Editing a minibinder against a COX assembly mitochondrial protein

The target is a COX assembly mitochondrial protein from Auriculariales, possibly a single domain of it.

Target sequence: MHPLLTDTRREVCKEFVEALEACHASPFKKYTGQCNGIKHELNMCLRHLRVETAEKNRAEARLRKQKFEDSMKENEV

Starting binder sequence: HIHRVLMMLDLKKPLKKVESEEEVLKLKKKIVKNVERKWKRLTGRKGKITAVLDEKEATLYINIYDEGDEDEIIDIAEEIEDQQFIELL

This is the structural model for those sequences.
């Protein structure tokens, strides 16, 4: 998520998210790769966030999977 | 030793465009296949991948079982989560 604790991706990288959403409003641009520059910039923003919060992310990931362990295991193969 | 990591993907936007259970299943399968491909590219391993869609919360939960180092596979899962976040915008 998206919604781990907050929608941090949308908040911290907001200008790139909004730019990509605007580009994707054109299906032609979206499906012909014309938004790839914006995708790259957003990816760089998200990578920066991910690297800076890596230890916190690992701790939260372990907690999160604990909560869903049984239901996920039973529903898919 | 095999570890499990959980991804959570927000499907609010793509689910608004689908109107049938058949289309929901196709969307789920496409996303899972993309995640599987990315996992293999980044780790060199297939991993065992299972997925559950919570339609009420519009959230796709993906478990990946893999023998890699737990911290490393968590980091890789989050990289793929970010890539999927971008692709689903």
């Amino acid at each position: 998520m998206h919604p781990l604790l907050t929608d941090t991706r949308r908040e911290v990288c907001k200008e790139f998210v909004e730019a990509l959403e605007a580009c994707h409003a054109s299906p032609f641009k979206k499906y012909t790769g014309q938004c790839n520059g914006i995708k790259h910039e957003l990816n760089m923003c998200l990578r920066h966030l991910r690297v800076e919060t890596a230890e916190k992310n690992r701790a939260e990931a372990r907690l999160r999977k604990q909560k869903f362990e049984d239901s996920m295991k039973e529903n898919e193969v | 030793h095999i570890h499990r990591v959980l991804m959570m993907l927000d499907l609010k936007k793509p689910l608004k465009k689908v109107e049938s259970e058949e289309e929901v299943l196709k969307l789920k399968k496409k996303i899972v296949k993309n995640v599987e491909r990315k996992w293999k590219r980044l780790t060199g391993r297939k991993g065992k991948i299972t997925a559950v869609l919570d339609e009420k919360e519009a959230t796709l939960y993906i478990n990946i079982y893999d023998e890699g180092d737990e911290d490393e596979i968590i980091d890789i899962a989050e990289e793929i989560e970010d890539q999927q976040f971008i692709e689903l915008l």

All structures and binding effects here are computed predictions, not laboratory measurements.

1. If V52I/D71N is applied to the binder, predicted binding stays about flat. On binder helix 3, D71 forms salt bridges with target R58 and R62. Neutral N71 gives those up but still rests against R58 and hydrogen-bonds to R62, which may be enough. I52, on strand 2, only grazes target F68 and M72. The starting sequence remains the working design.

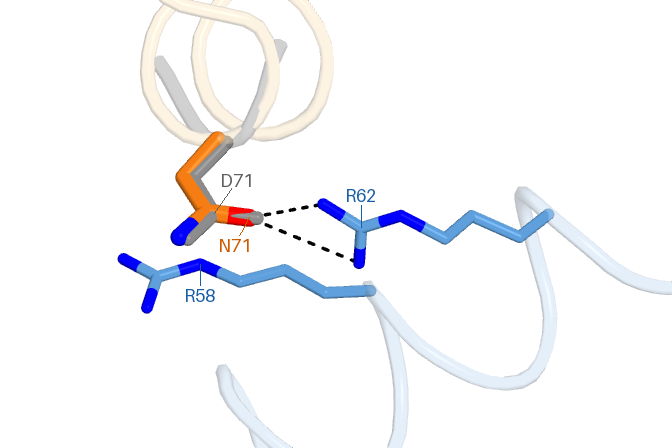
D71N beside target R58 and R62, with the old side chain gray, the new one orange and target residues blue. Each close-up shows one of several predicted models, with close polar atoms joined by dashes; only those that persist from model to model count as bonds in the text.

2. Next is D71N/E78L. Predicted affinity: much worse. The binder no longer has a reliable placement on the target. In the working design, E78 on helix 3 lies against target R50 and hydrogen-bonds to N57. Since D71N was tolerated in trial 1, suspicion falls on putting a greasy leucine in this polar spot, though E78L is not tested alone.

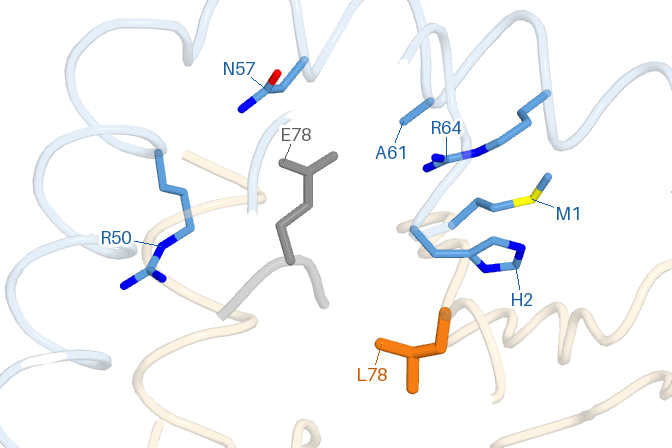
E78L overlaid on the working design's pose, near target R50, N57, A61 and R64.

3. Here's my read on D75E/L89H: probably a large loss in predicted affinity. Before the edits, D75 on helix 3 pairs with target R58, and the binder's terminal L89 nestles against target V17, L20 and E21. The variant cannot be placed with confidence. Histidine may suit that largely hydrophobic patch poorly, or the longer glutamate may misalign the salt bridge.

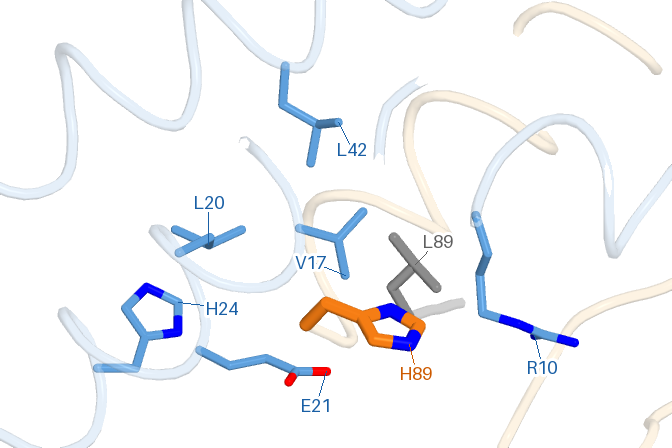
L89H among target V17, L20, E21 and H24.

4. With L6F/T59Q, binding is expected to go down. On binder strand 1, L6 only brushes target R64, whereas F6 presses against R64, K65 and F68. Meanwhile, binder I74 loses its contact with target A61, so the ring may gain its place at the expense of helix 3. Position 59, on strand 3, makes no lasting target contact in either form.

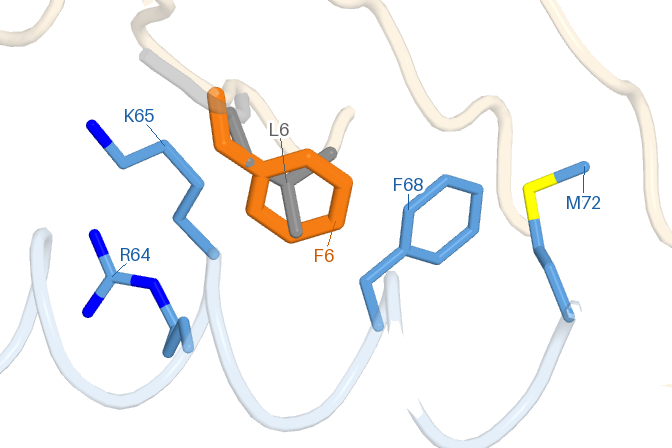
L6F next to target R64, K65, F68 and M72.

5. Next is V5L/E79P. Modelled affinity: far lower. V5 on strand 1 has no stable hold on the target, while E79 on helix 3 leans on target R50. The variant has no trustworthy pose to inspect. Proline lacks the backbone hydrogen-bond donor a helix needs, so it plausibly distorts the binder's main contact helix.

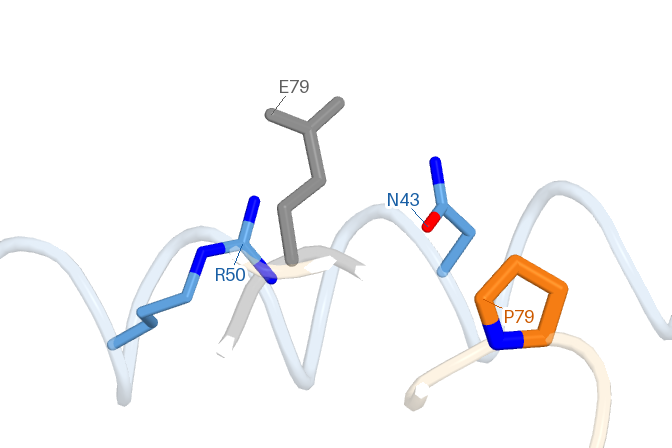
E79P overlaid on the working design's pose, near target N43 and R50.

6. My read on K48Y/A51Y: probably no real difference in predicted binding. Both positions lie on binder strand 2, and neither engages the target consistently, before or after. Aromatic rings seem to add little without a surface to settle against. The working design stays as it is.

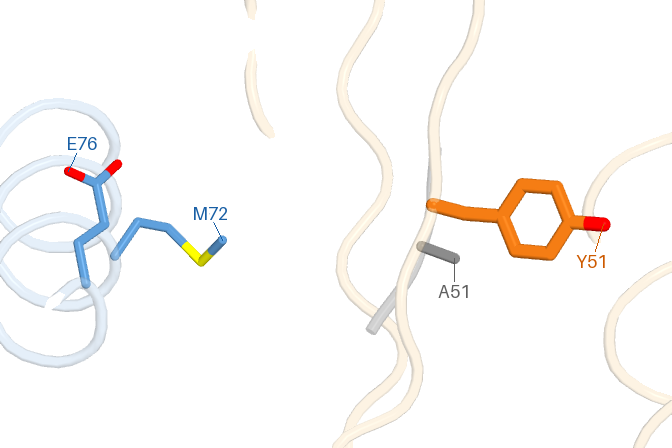
A51Y with target M72 and E76.

7. If the binder takes K28R/E78S, computed binding holds roughly level. S78 keeps the contact with target R50 but loses glutamate's packing and hydrogen bond with target N57. Position 28, on helix 2, stays out of the interface. Read alongside trial 2, this suggests that position 78 can spare its charge if it stays polar. Neither edit is kept.

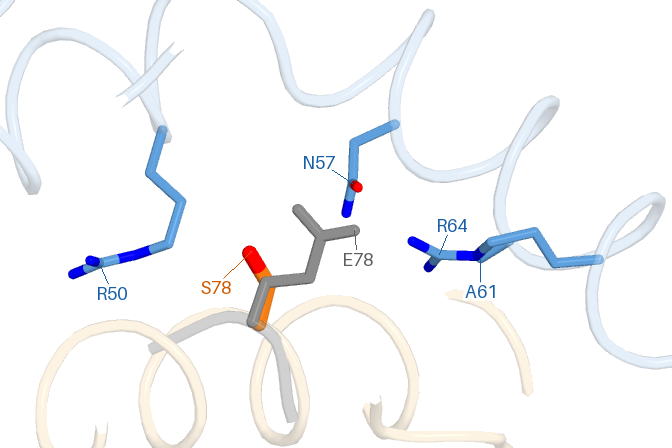
E78S near target R50, N57, A61 and R64.

8. Now A51G/N63Y. Predicted affinity: much worse. Neither position, on strands 2 and 3, holds the target before or after, yet the binder shifts. Its E79 gains salt bridges with target R47 and R50, while its R4 loses packing against target K65 and its E70 parts from target R62. A flexible glycine or bulky tyrosine may disturb the sheet, but direct contacts don't explain the result.

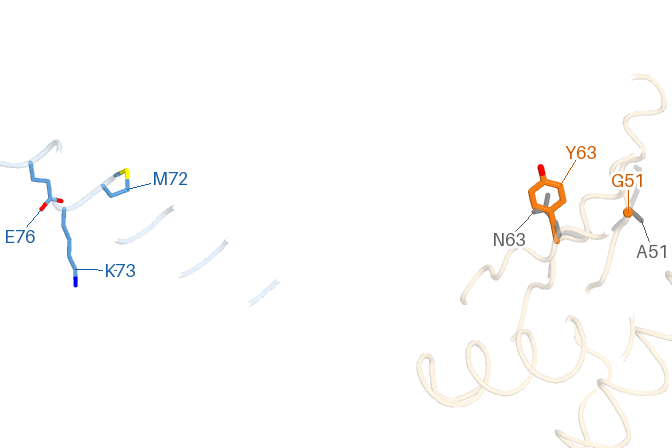
N63Y and A51G with target M72, K73 and E76.

9. Here's my read on L6M/Y61A: probably a loss in modelled affinity. Position 6 trades a glancing touch on target R64 for one on target M1 as the binder moves. Binder D10 picks up target T6, but R4 no longer lies against target K65, and E70 lets go of target R62. Y61, on strand 3, has no steady target contact here, so its ring may matter as support for the binder's fold.

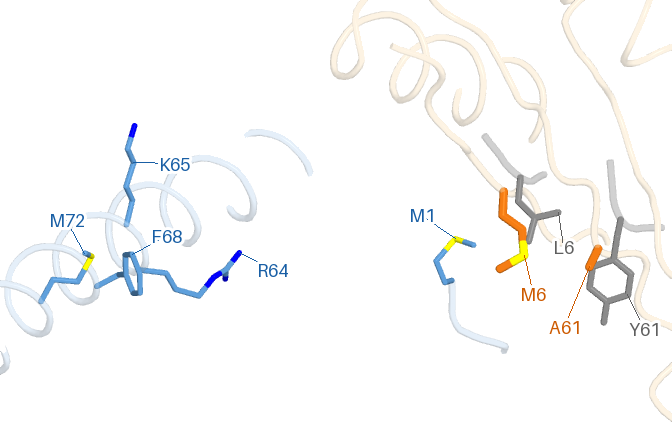
L6M and Y61A with target M1, R64, K65 and F68.

10. If I62L/E70W is applied, predicted binding drops sharply. E70 on helix 3 forms salt bridges with target R62 and K65. Tryptophan cannot make them, and in a shifted pose it lies against target H2. Binder D71 also loses its bridge to target R62, and I74 its contact with target R58. Position 62 on strand 3 stays off the target, making E70W the likelier cause.

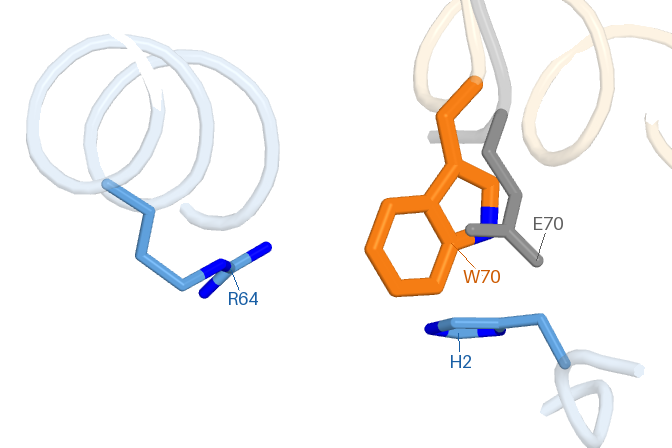
E70W near target H2 and R64, with the working design overlaid on the variant's pose.

11. Next is E81N/D82Y. Computed affinity: far lower. On helix 3, E81 pairs with target R9, and D82 bridges target R9 and R50. N81 offers R9 a hydrogen bond, and Y82 lies against target R9, L46 and R50, but both charges are gone. Binder E79 gains a bridge to R50, while E70, I74 and E78 all lose some packing. These arginines appear to prefer acidic partners.

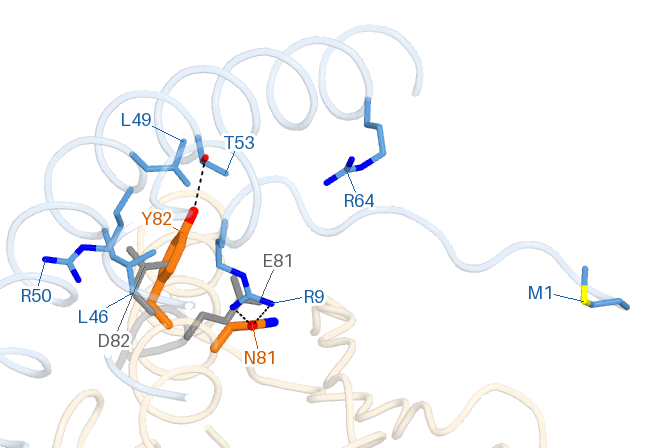
D82Y and E81N among target R9, L46 and R50.

12. My read on L9T/I62P: probably a large loss in predicted affinity. Neither L9 on strand 1 nor I62 on strand 3 has a lasting target contact, and the variant finds no dependable binding position. Damage to the fold is a reasonable guess, since proline interrupts a sheet's hydrogen bonding and threonine offers less hydrophobic bulk than leucine.

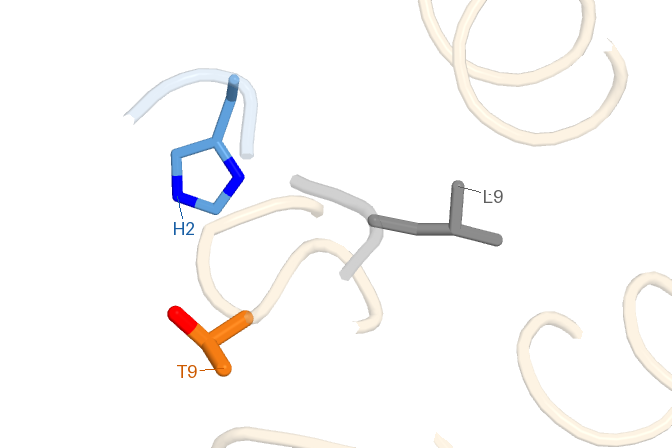
L9T overlaid on the working design's pose, with target H2.

13. With R4S/Q84M, binding is predicted to go up. R4, on strand 1, lies against target K65 and hydrogen-bonds to its backbone. S4 hydrogen-bonds to K65 through both its backbone and its side chain, so the smaller residue may let the strand sit more snugly. Position 84 on helix 3 stays off the target, though helix-friendly methionine could help indirectly. Both edits enter the working design.

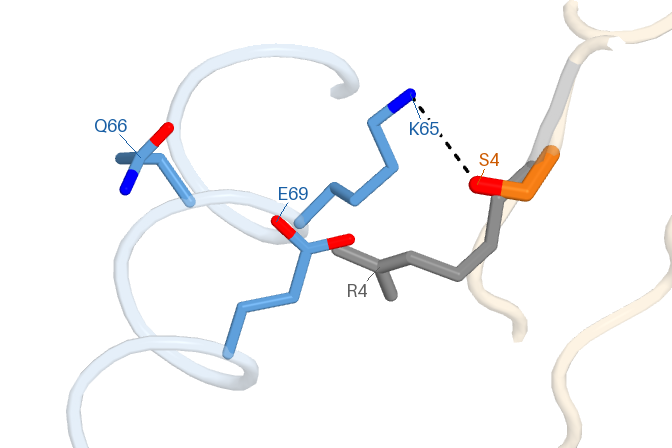
R4S beside target K65, Q66 and E69.

14. Now I74D/D82Y. Expected affinity: much worse. No convincing pose emerges. I74 on helix 3 normally fits against target R58, A61 and R62, where alanine and the arginines' carbon stems offer a nonpolar surface that probably suits aspartate poorly. D82Y again removes the acid between target R9 and R50. Either edit could account for the loss.

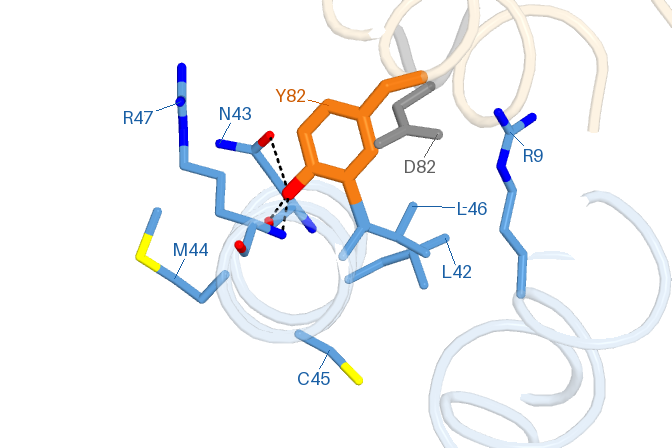
D82Y with target R9, L42, N43, L46 and R47.

15. Here's my read on M8I/I86W: probably a steep fall in computed affinity. I86 on helix 3 tucks against target K39, L42, N43 and L46. W86 keeps only K39 and L42, and its neighbor F85 also loses target L46, suggesting that tryptophan is too bulky. On strand 1, M8's packing against target R64 fades to light touches on target L5, R9 and R64. A new bridge from binder E81 to R64 does not compensate.

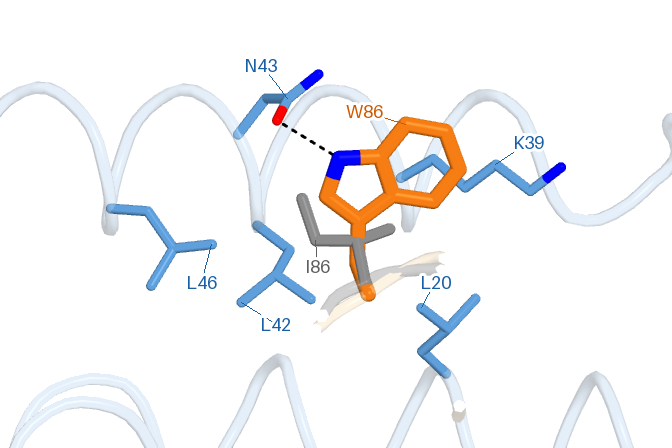
I86W among target K39, L42, N43 and L46.

16. If D71N/I76L is applied, modelled binding stays about the same. N71 again rests on target R58 and replaces a salt bridge to target R62 with a hydrogen bond. Position 76, also on helix 3, has no regular target contact either way. As in trial 1, the charge at 71 looks dispensable. Neither edit is carried forward.

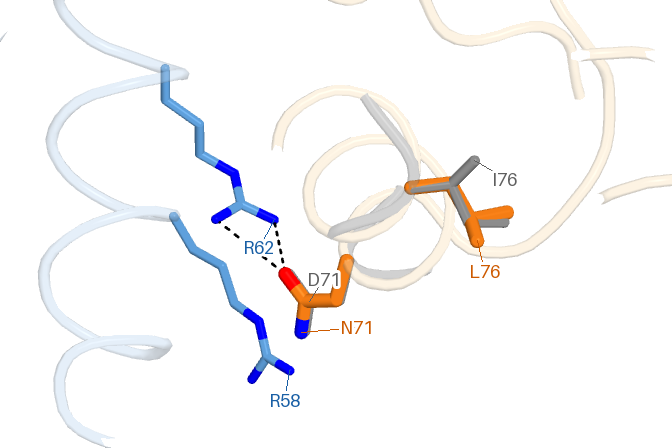
D71N and I76L with target R58 and R62.

17. Next is S4K/V5I. Predicted affinity: worse. K4 keeps the backbone hydrogen bond to target K65 but loses the one from serine's side chain, while position 5 remains out of contact. With both arginine and lysine appearing in less favored designs than serine, a long positive side chain seems a poorer neighbor for the target's lysine.

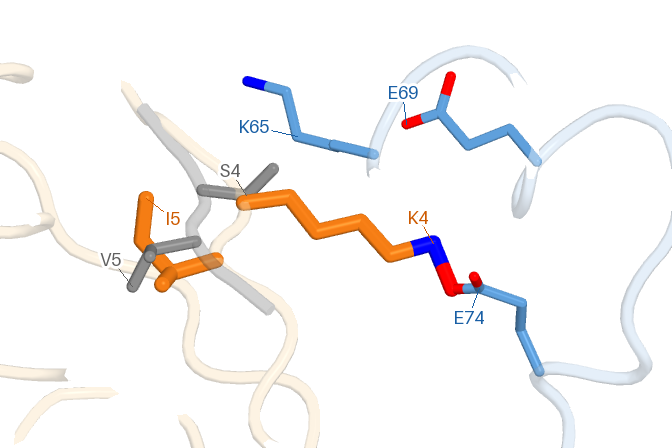
S4K and V5I with target K65, E69 and E74.

18. My read on L6I/E81D: probably a gain in predicted affinity. In the current working design, L6 lies against target R64, K65 and F68. I6 keeps R64 and F68 and adds a backbone hydrogen bond to R64, perhaps because isoleucine favors a strand shape. D81 forms a salt bridge with target R9, which E81 was by now only skimming. Binder D71 regains its bridge to target R58, while Y61 loses contact with target F68 and E78 its hydrogen bond to target N57. Either edit may drive the gain, and both are kept.

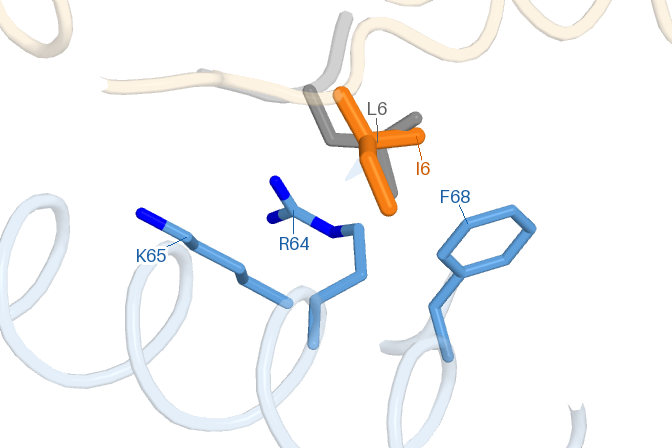
L6I beside target R64, K65 and F68.

The best design overall carries R4S/L6I/E81D/Q84M. It is predicted to bind far better than the starting binder, and its interface is modelled with confidence.

Final binder sequence: HIHSVIMMLDLKKPLKKVESEEEVLKLKKKIVKNVERKWKRLTGRKGKITAVLDEKEATLYINIYDEGDEDEIIDIAEEIDDQMFIELL

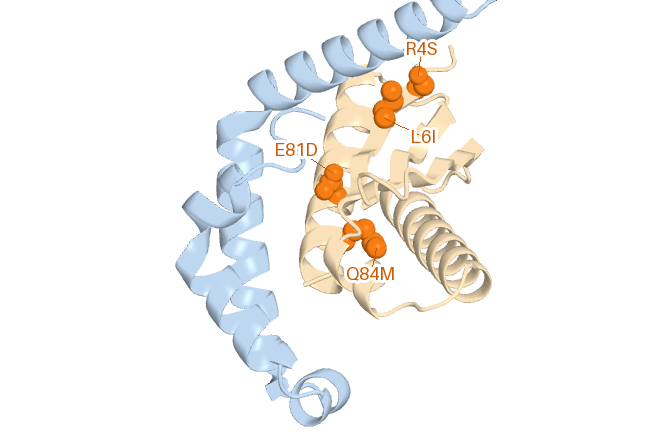
The final complex, with the target pale blue, the binder pale orange and the side chains changed by R4S/L6I/E81D/Q84M as orange spheres.

Against this target, the predictions favor an acidic helix laid along a series of basic residues. Binder E70 pairs with target R62 and K65, D71 with R58 and R62, D75 with R58, D81 with R9, and D82 with R9 and R50. Not every acid looks essential, since asparagine at 71 and serine at 78 are tolerated.

They also favor well-fitted hydrophobic side chains along that helix and just past it. Binder I74 sits by target A61, F85 and I86 meet around target L46, and L89 covers target V17 and L20. On strand 1, the preferred combination is a small polar serine at 4, isoleucine at 6 against target R64 and F68, and methionine at 8 against R64.

The changes to avoid are inferred from paired edits. The predictions disfavor replacing the acids at binder 70 or 82 with aromatics, putting polar residues at 74 or 89, placing leucine at 78, and adding large rings at 6 or 86. They also disfavor proline in the contact helix, and proline, glycine or lost bulk in the sheet, even at positions away from the target.